User: What chemical problem does a binder face on this arginine--tRNA ligase from Gammaproteobacteria? The starting design is an 80-residue minibinder.

Target: MKEKNPEVAEVELRSIAKAVGISAVKYADLSKHRASDYSFNFDQMLSFEGNTAPYLLYAYTRVAGVFRKLGTPFDASKGQIVLAAPQEQELAARLAQFTETLNNVAEKGTPHVLCAYLYDLAGLFSSFYENCPILGAENPDQQQSRLRLAALTGRTLKQGLDLLGLETLERM

Starting binder: SPAEAELKYEVSQFKVAMEGMLEQAKKIARRKAKKGEITEEEKEEMIKRAEKNKKKSIKMFTKPMKKDAKEYEKYLEEQN

Predicted starting complex, target first:
């Protein structure tokens, strides 16, 4: 990563912070099921608990970090997926449901359903990440499979957020 | 070390994001008070809770980032 002039780096950080903050407000609004709770869900906006922007940010940060640490481009379209652990199986099953979820959301105009999907996916990824070492996998085939699952998760999270009109957290 | 650099980067990015969220939360509370939707006392309490939640979230997510950095350090040693 190149060093930058401190003034330019500070301006860029403020721009990123603003974009992320605006997206978090939009997410909190879009994740509501109905208007039965008419108050803005202010207490959850910055919370580590529940369907919140910090929770999704954290999951995406872990995905991005895996590929930064890998240090080389990764082609997620190649290789076999090996689903040995329960966490791998659950994550893969949820990933496979993305297109169906999008069709239902588009038909019914229910963006909160997409938010619920992304929240569930982030939780399943977190469980996978904690229990199934990716870079530290026991053999190359397992590592390749886990990298592919992580890459698919990251693309799904980003695509879902893009469809909601929200900025992702990885800008650089 | 590469593991320390990655940890610093991840923590810094998360803190920047959380600060952006806090600033938007403050703007919302101030706007509601201006419109008379909440009192000045309620606005101050909302901002205090948002600041508390920011601190808790940074703390709760930074712990596993430190664990991730230790695992990454071990991975790098095994590549040699």
């Amino acid at each position: 990563m190149k060093e930058k002039n401190p003034e330019v780096a500070e301006v860029e950080l403020r721009s990123i912070a603003k974009a992320v903050g605006i997206s978090a407000v939009k997410y909190a609004d879009l994740s509501k099921h109905r208007a039965s709770d008419y108050s803005f869900n202010f207490d959850q906006m910055l919370s580590f608990e529940g369907n919140t922007a910090p929770y999704l940010l954290y999951a995406y940060t872990r995905v991005a970090g895996v590929f930064r640490k890998l240090g080389t481009p990764f082609d997620a379209s190649k290789g076999q997926i090996v689903l040995a652990a329960p966490q791998e199986q659950e994550l893969a099953a949820r990933l496979a449901q993305f297109t169906e979820t999008l069709n239902n959301v588009a038909e019914k105009g229910t963006p909160h359903v997409l938010c619920a999907y992304l929240y569930d996916l982030a939780g399943l990824f977190s469980s996978f990440y904690e229990n199934c070492p990716i870079l530290g996998a026991e053999n190359p085939d397992q590592q390749q499979s886990r990298l592919r699952l992580a890459a698919l998760t990251g693309r799904t999270l980003k695509q879902g957020l893009d469809l909601l009109g929200l900025e992702t957290l990885e800008r650089m | 070390s590469p593991a320390e650099a990655e940890l610093k980067y991840e923590v810094s990015q998360f803190k920047v994001a959380m600060e952006g969220m806090l600033e938007q939360a403050k703007k919302i509370a101030r706007r509601k008070a201006k419109k008379g939707e909440i009192t000045e006392e309620e606005k101050e309490e909302m901002i205090k809770r948002a600041e508390k939640n920011k601190k808790k979230s940074i703390k709760m997510f930074t712990k596993p980032m430190k664990k991730d950095a230790k695992e990454y350090e071990k991975y790098l040693e095994e590549q040699n």

Reply: It has to cover a largely helical, nonpolar surface while also meeting the charged groups around it. Two binder helices lie across the target's Phe42, Leu46, Phe48, Pro54 and Tyr58, with target Asp43 toward one end and Arg62 and Arg68 toward the other. All structures and outcomes here come from prediction, not measurement, and real binding may differ.

User: Each round starts from the best design so far. What does Q24L do?

Reply: Predicted affinity falls sharply. Binder Gln24, in the first helix, rests against target Gly21, Ile22 and Val25. Leucine might seem to suit those nonpolar neighbors, but the variant has no reliable placement on the target. Glutamine's slimmer shape or polar tip may matter, and it stays.

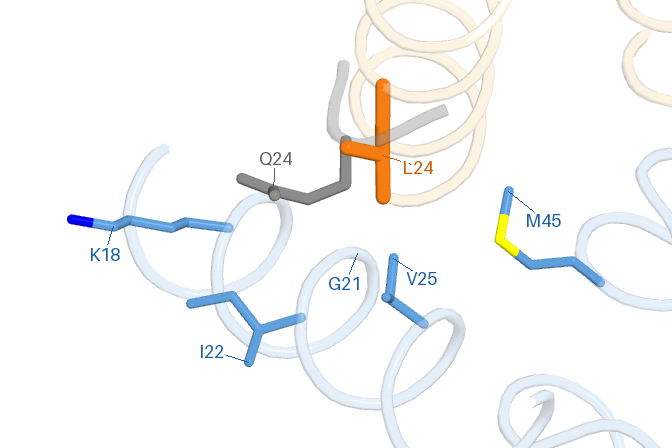
Q24L near target Gly21, Ile22 and Val25, with the old side chain gray, the new one orange and target residues blue. In every panel, a dashed line is a polar contact in that particular model; some don't hold up in repeat predictions, and the text doesn't count them.

User: What about D68W, in the second helix?

Reply: The swap is computed to be strongly unfavorable. Binder Asp68 forms a salt bridge with target Arg62 and a hydrogen bond with target Tyr129. Tryptophan is bulky and lacks the carboxylate, which probably explains why no dependable bound arrangement emerges.

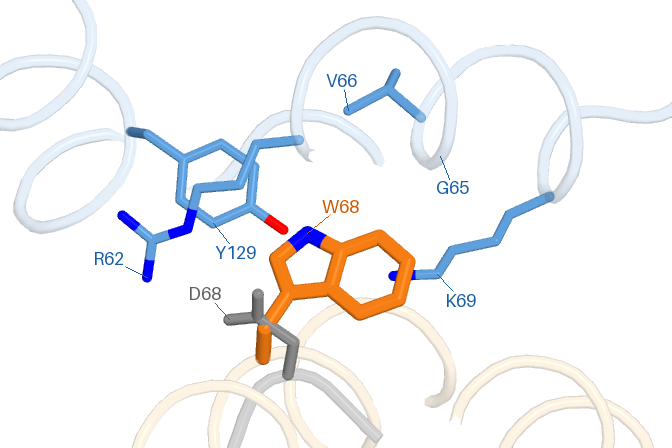
D68W laid onto the earlier design's pose, near target Arg62, Lys69 and Tyr129.

User: And D68P?

Reply: Predicted affinity is again far lower, and the binder's position is uncertain. Proline cannot pair with target Arg62 or Tyr129, and it tends to disrupt helices. Since very different replacements both fare badly, the shared loss of the carboxylate is a plausible cause. Asp68 remains.

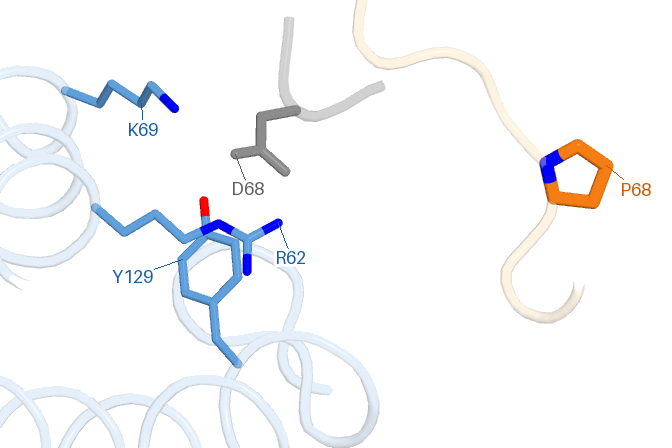
D68P overlaid on the earlier design's pose, beside target Arg62 and Tyr129.

User: How does A17L fare?

Reply: It is predicted to destabilize the complex. Binder Ala17, in the first helix, touches target Val20, and leucine reaches Pro54 as well. Farther along, though, binder Met21, Gln24 and Ala25 lose touch with target Ala53, Val25 and Met45, respectively. The added bulk may prop the helix away, so alanine is kept.

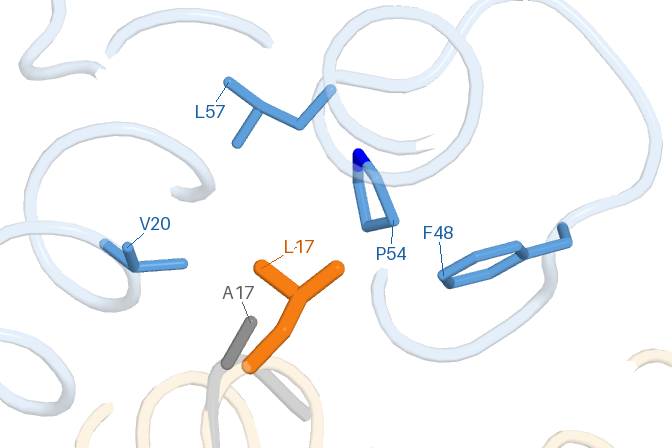
A17L among target Val20, Pro54 and Leu57.

User: What happens with S57D?

Reply: Predicted affinity falls. Binder Ser57, in the second helix, hydrogen-bonds to the backbone of target Leu46 and Phe48. Aspartate leans on Phe48 without those bonds, perhaps because it cannot donate as a hydroxyl does. Binder Met18 also shifts from target Leu46 and Pro54 to Phe48. Serine stays.

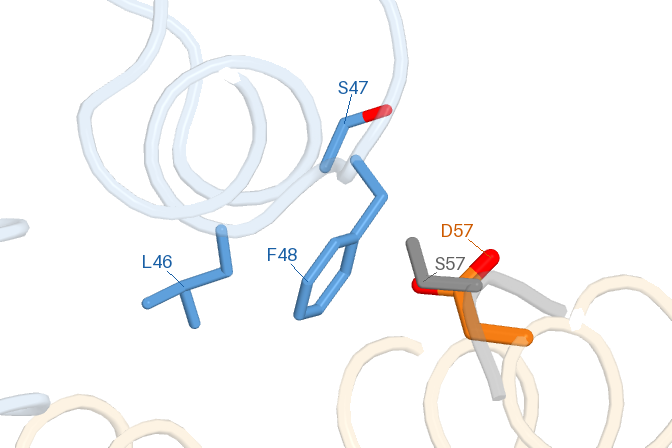
S57D beside target Leu46, Ser47 and Phe48.

User: What does M21S change?

Reply: Predicted affinity is lower. Binder Met21 extends from the first helix to target Ala24, Leu46, Ala53 and Pro54, whereas serine only grazes the surface. A new salt bridge between binder Glu10 and target Lys69 apparently cannot make up for leaving this nonpolar hollow unfilled. Methionine is retained.

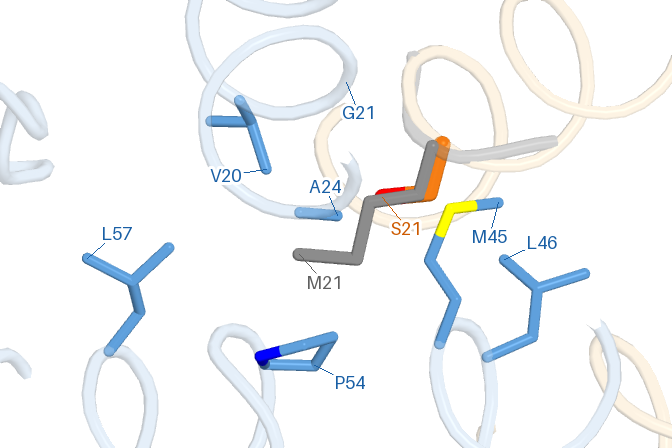
M21S near target Ala24, Leu46 and Pro54.

User: And F14Y?

Reply: Predicted affinity rises. Binder Phe14, in the first helix, lies against target Leu57. Tyrosine preserves that contact and adds a hydrogen bond to the backbone of target Pro54. Some contacts shift elsewhere, including losses at target Phe48, but giving the new hydroxyl a partner is the likely benefit. This becomes the best design so far.

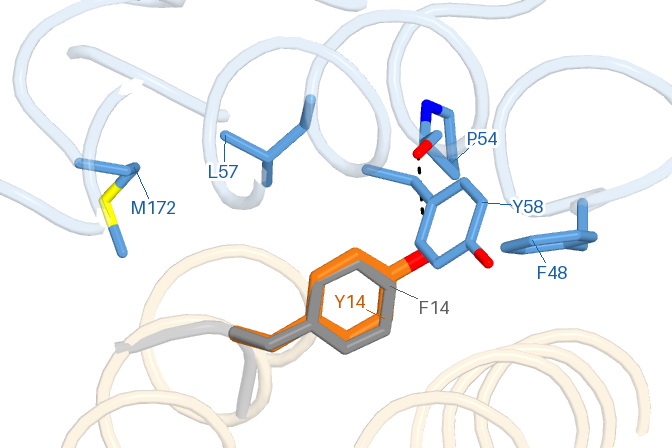
F14Y next to target Pro54 and Leu57.

User: What comes of R49K?

Reply: The swap is computed to be unfavorable. Binder Arg49, in the second helix, forms a salt bridge with target Asp43, and so does lysine. Binder Ile28 and Lys32 lose contact with target Tyr38, though other contacts appear. The contacts do not clearly explain the result, and arginine stays.

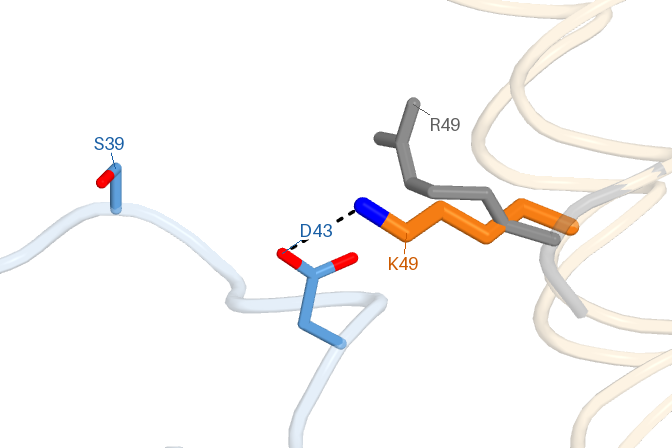
R49K near target Ser39 and Asp43.

User: How about I28G?

Reply: It is predicted to stabilize the complex greatly. Binder Ile28, in the first helix, touches target Val25, Tyr38 and Phe42, while glycine merely brushes Phe42. However, binder Lys32 now reaches Phe42, and binder Arg49 and Ala50 settle against target Asp43. Glycine usually weakens a helix, but here removing bulk may let its neighbors sit closer. The best design so far now carries F14Y and I28G.

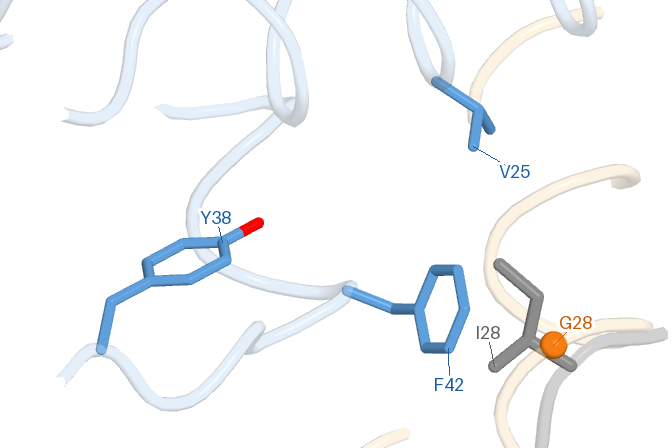
I28G facing target Val25, Tyr38 and Phe42.

User: What is the effect of N53R?

Reply: Predicted affinity falls steeply. Binder Asn53, in the second helix, hydrogen-bonds to the backbone of target Asp43 and rests on Leu46. With arginine, the complex cannot be modelled with confidence. Its long side chain probably does not fit where a short amide meets the backbone, so asparagine remains.

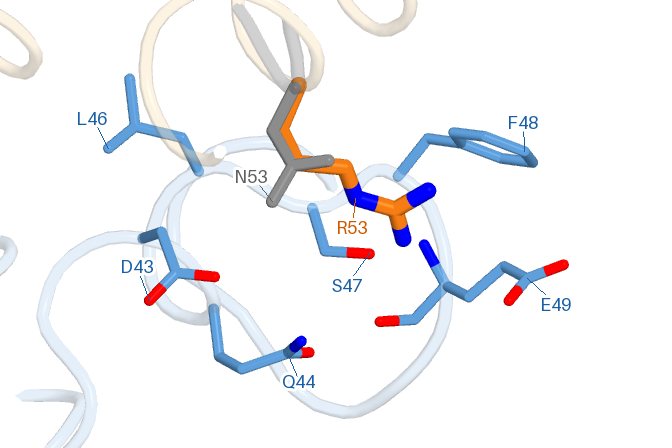
N53R laid onto the earlier design's pose, near target Asp43, Gln44 and Leu46.

User: And A29I?

Reply: Predicted affinity is lower. Binder Ala29, in the first helix, only skims target Phe42. Isoleucine makes fuller contact, but binder Met46 loses its own hold on that ring. The new side chain may displace a more useful partner, and alanine is kept.

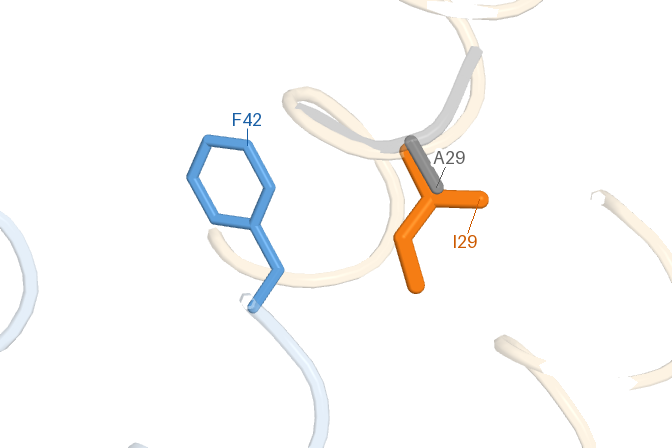
A29I beside target Phe42.

User: What does E71K do?

Reply: This swap is computed to be favorable. Binder Glu71, in the second helix, has no consistent target contact. Lysine just reaches target Glu130, and binder Met60 gains contact with target Glu49. No new salt bridge appears, so the benefit may come from replacing a like charge with an opposite one near Glu130. E71K joins the best design so far.

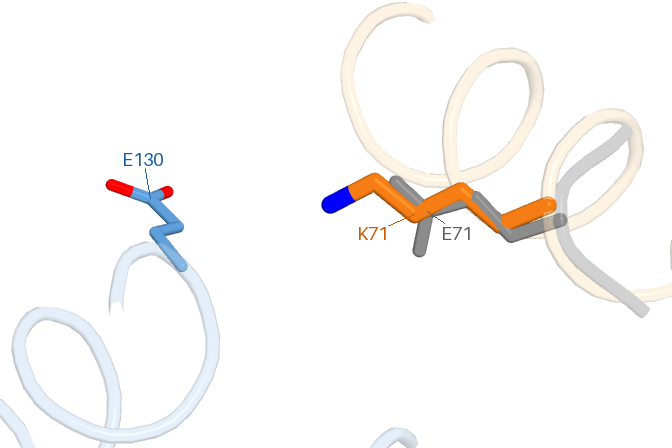
E71K near target Glu130.

User: What about M46R?

Reply: It is predicted to destabilize the complex severely. Binder Met46, in the second helix, lies against target Phe42 and Asp43. Arginine could in principle pair with that aspartate, yet the variant finds no trustworthy placement. A charged group may be a poor substitute for methionine's nonpolar cover over Phe42. Methionine stays.

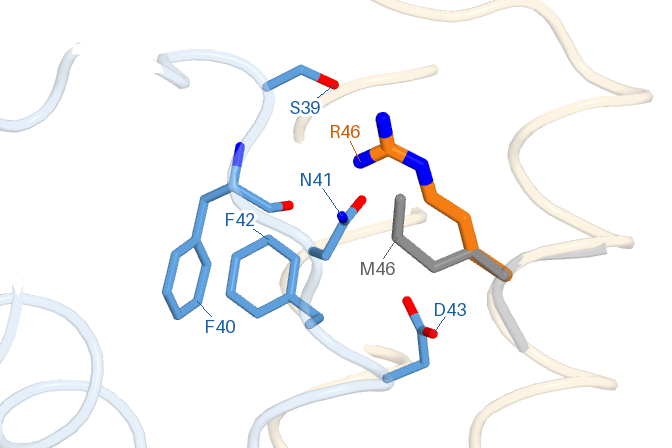
M46R overlaid on the earlier design's pose, by target Phe42 and Asp43.

User: How does Q24F turn out?

Reply: Predicted affinity is much lower. Binder Gln24 now touches target Gly21 and Ile22. Phenylalanine keeps those and adds Lys18, while binder Ala17 and Met21 gain contact with target Val20, so lost contacts do not explain the drop. Together with the leucine result, it suggests that this spot prefers a flexible, polar side chain. Glutamine is retained.

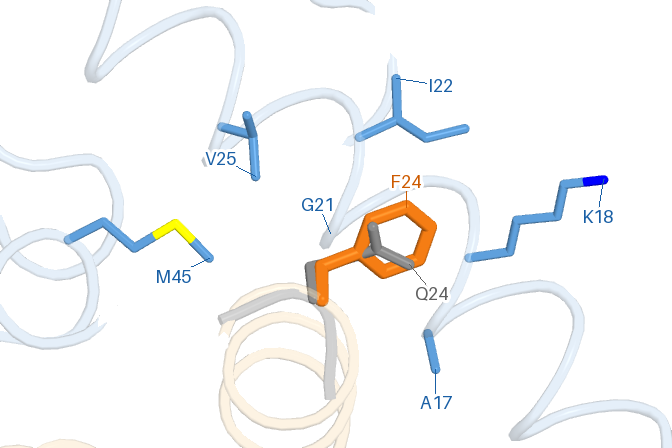
Q24F near target Lys18, Gly21 and Ile22.

User: And A17F?

Reply: Predicted affinity falls a long way. Binder Ala17 now touches target Met172, and with phenylalanine there is no convincing bound structure. As with leucine, the likely trouble is too little room between the helix and the target. Alanine remains.

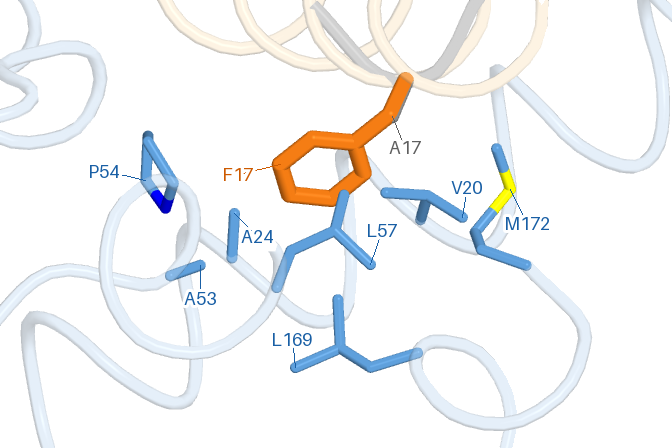
A17F laid onto the earlier design's pose, among target Val20, Pro54, Leu57 and Met172.

User: Which design is best overall?

Reply: The one carrying F14Y, I28G and E71K. Its predicted affinity is far higher than the starting design's, and its interface is modelled with confidence.

Final binder: SPAEAELKYEVSQYKVAMEGMLEQAKKGARRKAKKGEITEEEKEEMIKRAEKNKKKSIKMFTKPMKKDAKKYEKYLEEQN

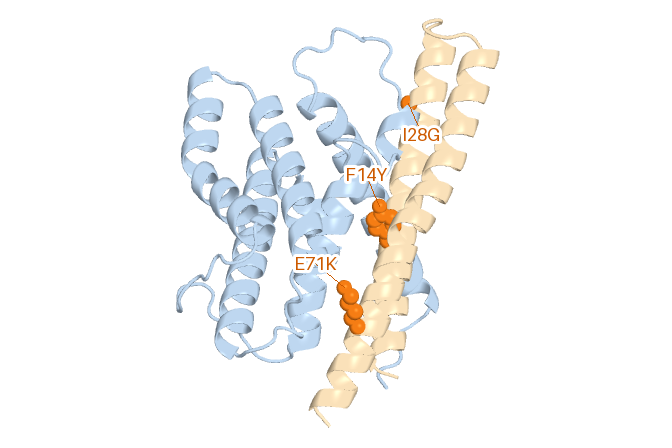
The whole final complex, with the target pale blue, the binder pale orange and side chains that differ from the start as orange spheres.

User: So what does this target want from a binder?

Reply: The predictions favor nonpolar contacts held in place by well-fitted polar ones. Binder Met21 fills the hollow by target Leu46 and Pro54, and binder Met46 covers target Phe42. Binder Tyr14, Asn53 and Ser57 supply hydrogen bonds to the target's backbone. For charge, the predictions favor binder Asp68 against target Arg62 and Tyr129, arginine over lysine at binder position 49 beside target Asp43, and lysine at binder position 71 near target Glu130. Binder Glu6 and Glu10 also pair with target Arg68, though no swap tests them.

Elsewhere on the binder, the predictions favor small residues, with alanine at 17 and 29 and glycine at 28, and they favor glutamine over leucine or phenylalanine at 24. They argue against adding bulk at these positions, shrinking Met21, putting charged residues at 46, 53 or 57, and removing the carboxylate at 68.